The target is a Rap1a/Tai family immunity protein from Proteus.

Target sequence: MKKIIFLILLTISPSAFSSAYTAGEIKRFAIASNKAYTKGELSNKELMEASIFQGYVAGIYDSGEGIYYCPPIDATLVTLNKGVIKYILNNRVPDSSSGMSLVVKSLMSAFPCGR

Starting nanobody (VHH), numbered sequentially along the chain: DVQLVESGGGLVQAGGSLRVSCAASGRTSRIYAMGWFRQAPGKEREFVAAISSSGGSTYYADSVKGRFTISRDSAKNTVYLQMNSLKPEDTAVYYCAASSYLVFFPGRYRRAYDYWGQGTQVTVSS

The two are predicted to dock like this:
């Protein structure tokens, strides 16, 4: 459910975006990142997209580690990125929704804090 | 799987030089960066140097700039750390690390490294 001034109409959404990327963009970047882990040869566009994905996930992780998500102390960025990719594959996330929310929910699902 | 084996550690006098090597074997086509970290007794593991596989970009911790040089022999999947002008504070276990994470970030981030060697001891006496 959302904030927004026009709460009378449930026919949202603006998922109010304070996020640099939409979920649809994050999914596209995640595909490029997954290709880097499996196939190893990327076009210049794919390399840029994979790098954006990997940096975005790392930044969101650093902002909430120990508060929202609690991976093992030795978890690597590869592990975090794969957690987000797994969430995308197992859940239907509307493309117009927040890319930040997608990453946060992914990390919370993959690495729940014990409390 | 990637396996990393360090060699070349030892005892050296302050002001001396030493070269450590790290040989990578296994699925090395997935390695996008290699680097060195070190851990002194009672301290956290800290970044020393890194080299990317894609462009020869190198990164150094401020404490080793100008004294240490990282290099790579791609034909042998081997990374070298040449350590000159060694100081007692350089005494540590030196760990080789490799990353299957993309190379478009600074090489100092420990979580970016998903393969680690067993370490080689470097001891610098006064």

All structures and binding effects described here are computed, and none is measured.

## Step 1: R30L and L102I

Scoring R30L with L102I suggests better binding than the starting design. In CDR1, R30 hydrogen-bonds to the backbone of target Y37 and T38, whereas leucine makes nonpolar contact with these helical residues. Binder R27 and S29 gain hydrogen bonds to the backbone of target T38 and K39, which may compensate. In CDR3, I102 keeps leucine's contacts with target L47 and Q54 but loses A36 and A50. The gain cannot be assigned to either substitution, and both enter the new parent.

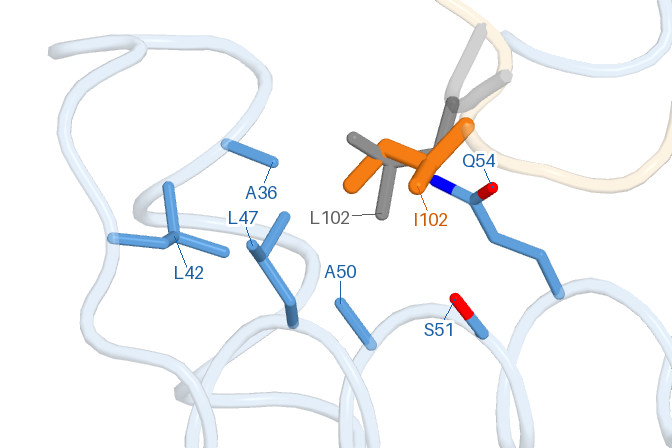
L102I near target A36, L47, A50 and Q54, with the old side chain gray, the new one orange and target residues blue. Dashes in these pictures mark polar contacts in a single prediction; the description keeps to bonds found in a majority of the models.

## Step 2: L30F and I102T

The binder carrying L30F and I102T is predicted to underperform the parent. F30 shifts from target Y37 toward K39 and G40, and binder S29 loses its hydrogen bond. T102 hydrogen-bonds to target S51 and Q54 but no longer rests against L47. The new polar bonds may not repay the lost hydrophobic contact, although F30 could also contribute. The parent is kept.

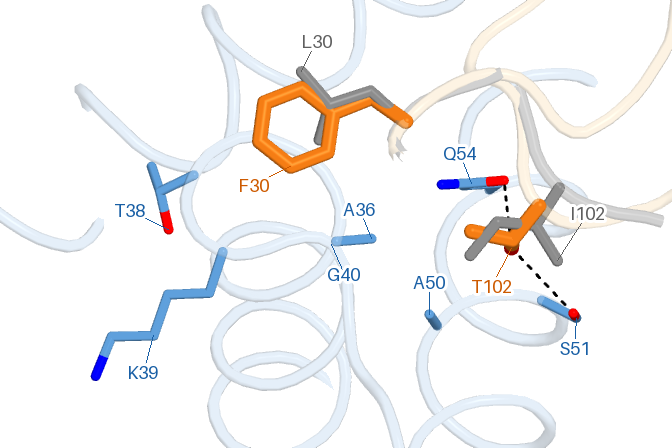
L30F and I102T with target T38, K39, G40, S51 and Q54.

## Step 3: I102R and F104I

I102R with F104I likely makes a far looser binder, and both are discarded. The variant cannot be placed reliably on the target. Arginine would bring a long, charged side chain to where I102 meets target L47, a plausible mismatch. F104 has no consistent target contact, but a role in shaping CDR3 is not excluded.

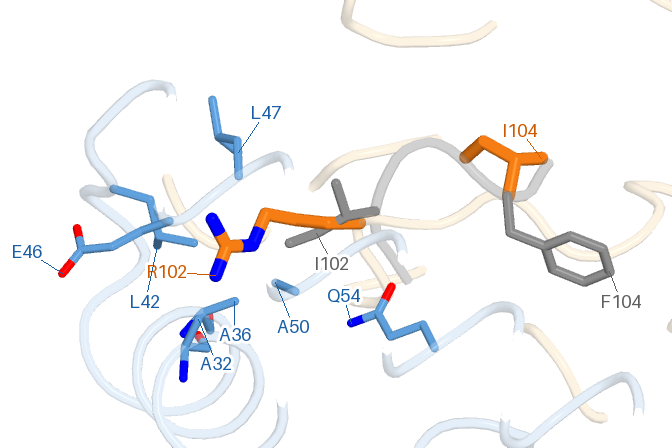
I102R and F104I laid onto the parent's pose, near target A36, L47, A50 and Q54.

## Step 4: L30F and Y101M

Scoring L30F with Y101M suggests essentially unchanged binding, so the parent stays. In CDR3, M101 preserves tyrosine's packing against target Q54, L77 and V78 without its hydrogen bond to the Q54 backbone, suggesting that hydrophobic bulk matters more here. F30 shifts as before, and binder R27 and S29 lose their hydrogen bonds. This tolerance of F30 points to I102T as the liability in step 2, unless M101 masks a cost.

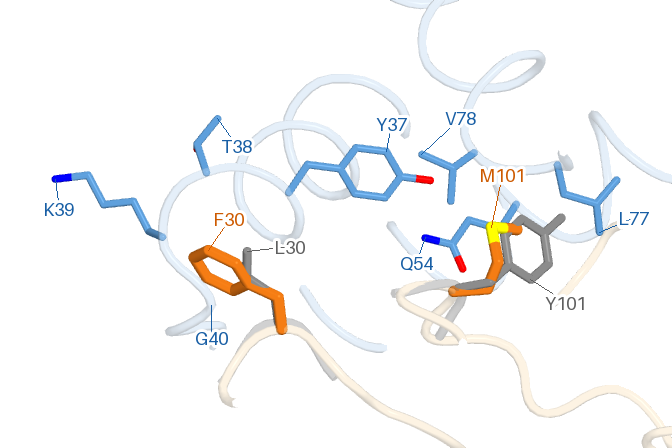
Y101M and L30F with target Y37, T38, K39, Q54, L77 and V78.

## Step 5: R27Y and Y113G

With R27Y and Y113G, the binder is expected to fall far short of the parent. Its binding mode is uncertain, and neither substitution is retained. Tyrosine may be unable to reproduce the hydrogen bond from R27 to the target T38 backbone. Y113 only grazes target T76, but glycine removes a large ring and adds flexibility that could unsettle CDR3.

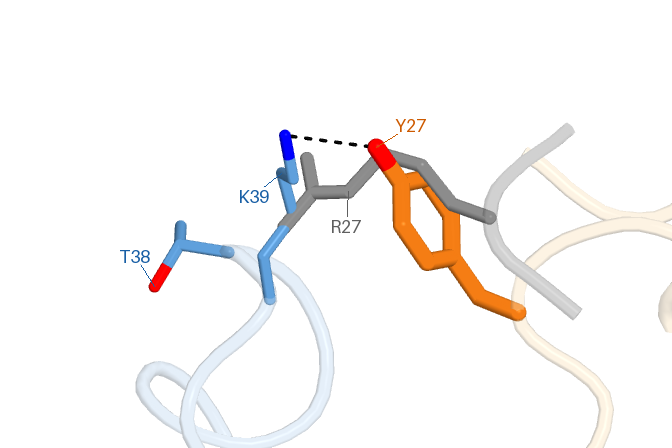
R27Y near target T38 and K39.

## Step 6: R27G and V103K

R27G with V103K likely weakens binding greatly, and the pair is dropped. No dependable complex emerges. Glycine removes the side chain that reaches the target T38 backbone, while lysine puts a charge where the compact CDR3 residue V103 lies against target S51. Either could be responsible.

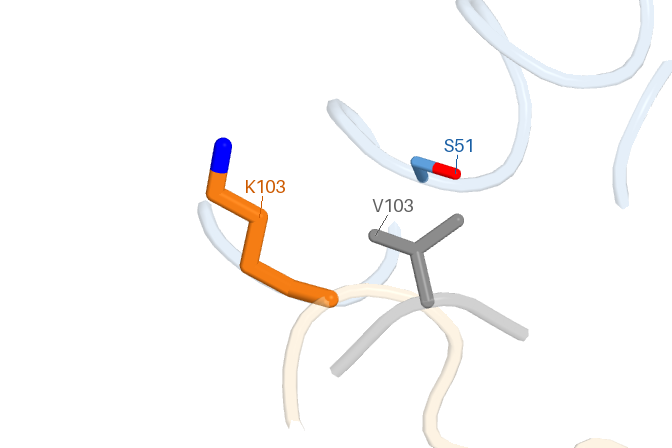
V103K beside target S51.

## Step 7: R111P

Scoring R111P suggests far poorer binding, leaving the parent in place. In CDR3, R111 forms a salt bridge with target E65, hydrogen-bonds to the backbone of P72, I73 and A75, and pairs its own backbone with that of L77. Proline has neither the charged group nor a backbone NH, which probably explains why the variant finds no convincing placement.

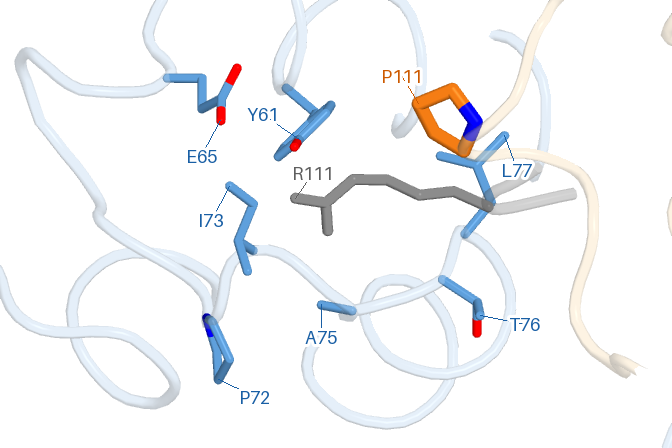
R111P with target E65, P72, I73, A75, T76 and L77.

## Step 8: R111W and A112L

The binder carrying R111W and A112L is predicted to underperform the parent by a wide margin. Its position on the target is unresolved, and both substitutions are set aside. Tryptophan keeps the backbone NH but cannot form the salt bridge, consistent with a need for arginine's charge and hydrogen-bond donors. Enlarging A112, which just brushes target L77, may also cause crowding.

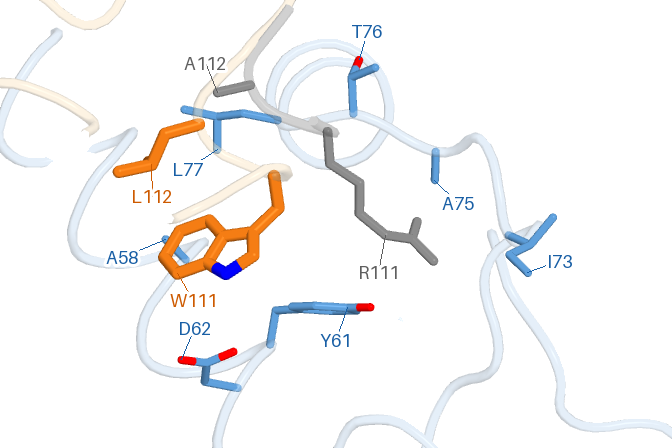
R111W and A112L near target Y61, D62, A75, T76 and L77.

## Step 9: Y113L

Y113L likely makes the binder looser than the parent and is not kept. The modelled complex is unreliable. Because Y113 has only marginal contact with target T76, direct contacts do not explain the loss. The aromatic ring may instead support the CDR3 conformation.

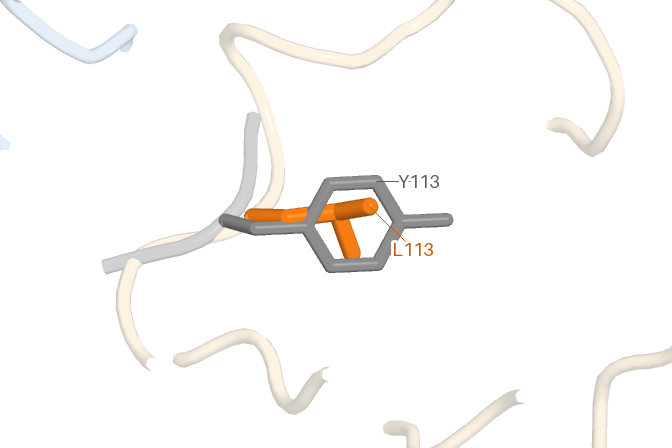
Y113L, with no target residue close enough to be drawn.

## Step 10: S100Q and Y109H

Scoring S100Q with Y109H suggests better binding, and this variant becomes the parent. Both positions lie in CDR3. Q100, like serine, only skims target Y37, Q54 and V78, while H109 gives up tyrosine's contact with L77. Elsewhere, binder Y32 gains a hydrogen bond to the target A36 backbone and binder D114 gains one to target T76, although binder S29, V103 and R111 lose contacts. The benefit may come from a small reseating of the loops.

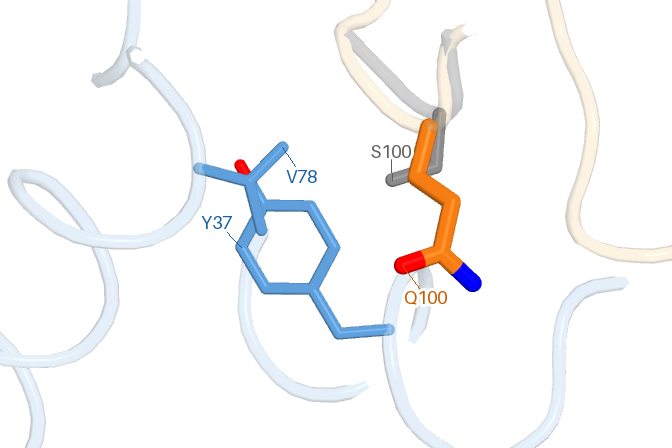
S100Q beside target Y37 and V78.

## Step 11: V103R and R108K

Carrying V103R and R108K, the binder is expected to perform far below the parent, which is retained. Neither CDR3 position touches the target consistently before or after, so the contacts do not account for the drop. R108K conserves charge, making V103R the more suspect change, particularly as step 6 also placed a long cation there.

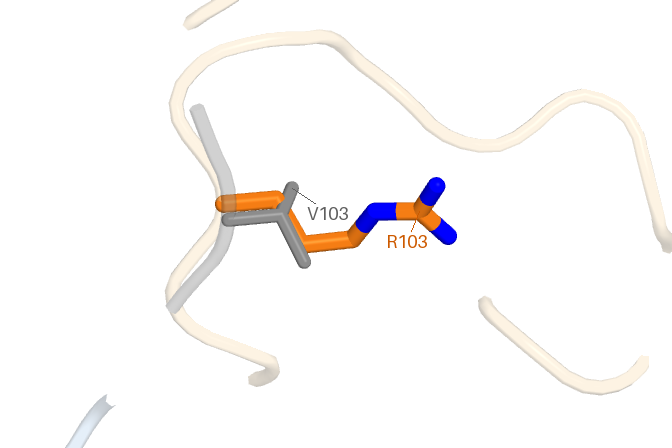
V103R, with no target residue near enough to appear.

## Step 12: R27S and Q100E

R27S with Q100E likely gives a much looser binder, and neither is carried forward. The short serine loses arginine's hydrogen bond to the target T38 backbone. Binder L30 also loses contact with T38 and binder Y32 its bond to target A36, suggesting a wider loosening of CDR1. E100 remains peripheral but places a negative charge near target Y37 and hydrophobic V78, which may add to the cost.

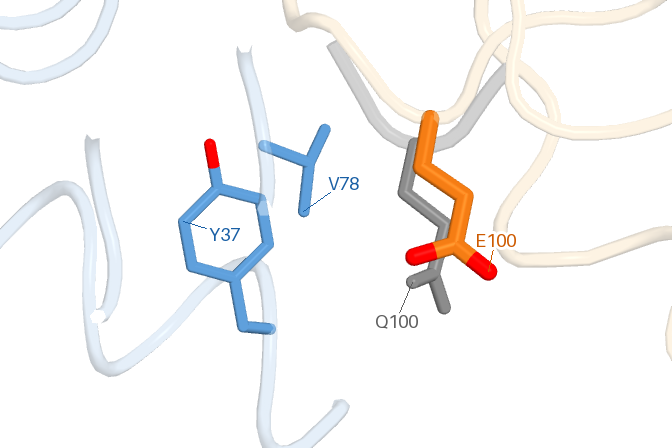
Q100E beside target Y37 and V78.

## Step 13: G107A

Scoring G107A suggests better binding, and the substitution joins the parent. This CDR3 position makes no lasting target contact as either residue. However, binder V103 regains contact with target S51, and binder P106 now rests on target L77. Alanine restricts backbone freedom and may hold the loop in a shape that presents these neighbours better.

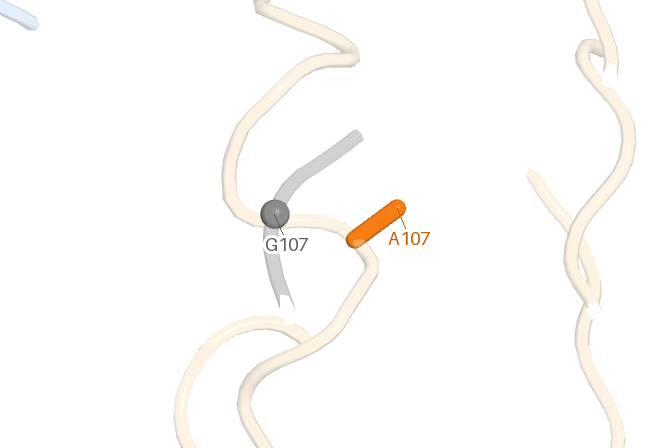
G107A, with no target residue within drawing distance.

## Step 14: S29N and V103R

The binder with S29N and V103R is predicted to fare far worse than the parent, so both are left out. No trustworthy binding mode is found. S29 has no stable target contact to lose, whereas V103 now lies against target S51 and hydrogen-bonds through its backbone to Q54. A long cation may again fit poorly there, though it is never tested alone.

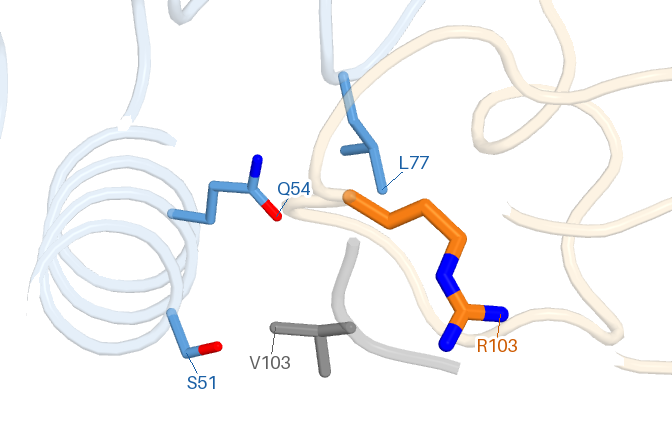
V103R laid onto the parent's pose, with target S51, Q54 and L77.

## Step 15: S29N and H109L

S29N with H109L likely makes a tighter binder, giving a new parent. N29 hydrogen-bonds to the target K39 backbone, which serine no longer reaches, plausibly because the amide extends farther. Position 109 stays out of regular target contact, although an indirect contribution from leucine is possible. The tolerance of N29 here further implicates V103R in step 14.

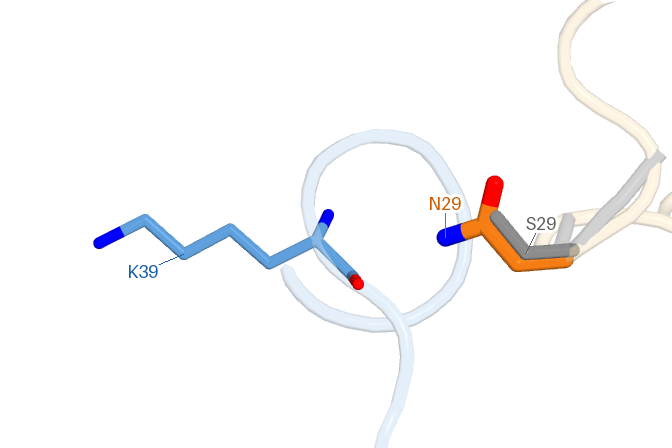
S29N beside target K39.

## Step 16: L30N and Y32L

Scoring L30N with Y32L suggests far poorer binding, and the parent stands. N30 hydrogen-bonds to the target Y37 backbone but gives up leucine's packing against T38 and K39. L32 lacks the hydroxyl for bonding to the target A36 backbone and makes only glancing contact with A36 and G40. Binder N29 and V103 also lose their hydrogen bonds. The pair appears to dismantle much of the CDR1 grip.

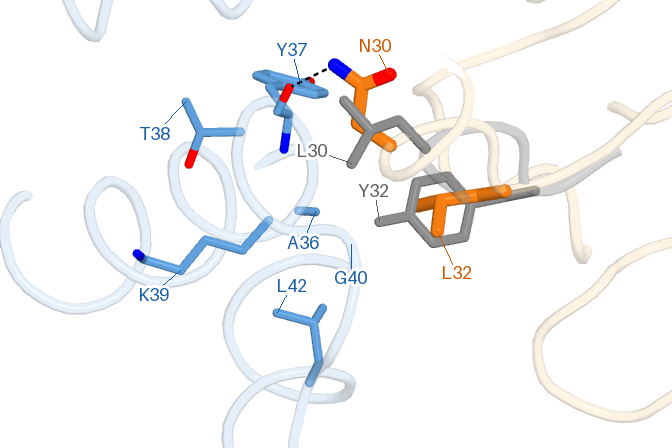
L30N and Y32L with target A36, Y37, T38, K39 and G40.

## Final design

The best design is the step 15 variant, which differs from the start by S29N, R30L, S100Q, L102I, G107A and Y109L. It is predicted to bind far better than the start, with a confidently modelled interface.

Final sequence: DVQLVESGGGLVQAGGSLRVSCAASGRTNLIYAMGWFRQAPGKEREFVAAISSSGGSTYYADSVKGRFTISRDSAKNTVYLQMNSLKPEDTAVYYCAASQYIVFFPARLRRAYDYWGQGTQVTVSS

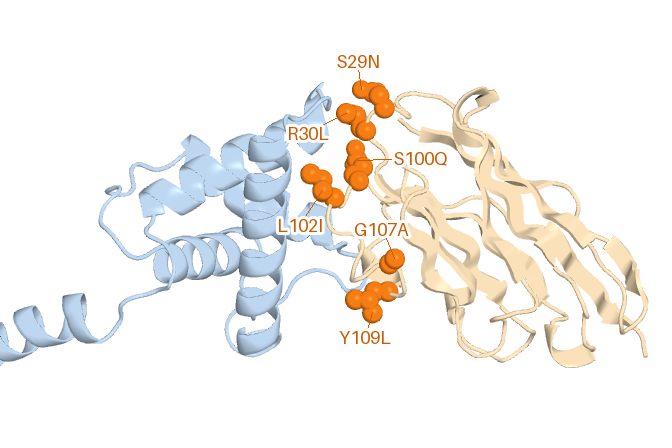
The whole final complex, with the target pale blue, the binder pale orange and side chains that differ from the start as orange spheres.

## What the predictions favor

Along the target helix spanning A36 to K39, the predictions favor backbone hydrogen bonds from binder R27, N29 and Y32 around a hydrophobic residue at 30. In CDR3, they favor hydrophobic bulk at 101 against target Q54, L77 and V78, an aliphatic residue at 102 against L47, and compact valine at 103 against S51. Binder residues 101 to 103 all hydrogen-bond with target Q54.

Binder 111 is best left as arginine, which pairs with the target L77 backbone and reaches an acidic partner, E65 in earlier models and D62 in the final one. Binder Q100, P106 and D114 add contacts with target Y37, L77 and T76/V78, respectively. Alanine at 107 and tyrosine at 113 are preferred, probably for loop shape.

The predictions argue against replacing binder R27, Y32, R111 or Y113, placing polar or charged residues at 102, or placing long cations at 103. Only the warnings for R111 and Y113 are backed by single substitutions, and the rest are inferred from pairs.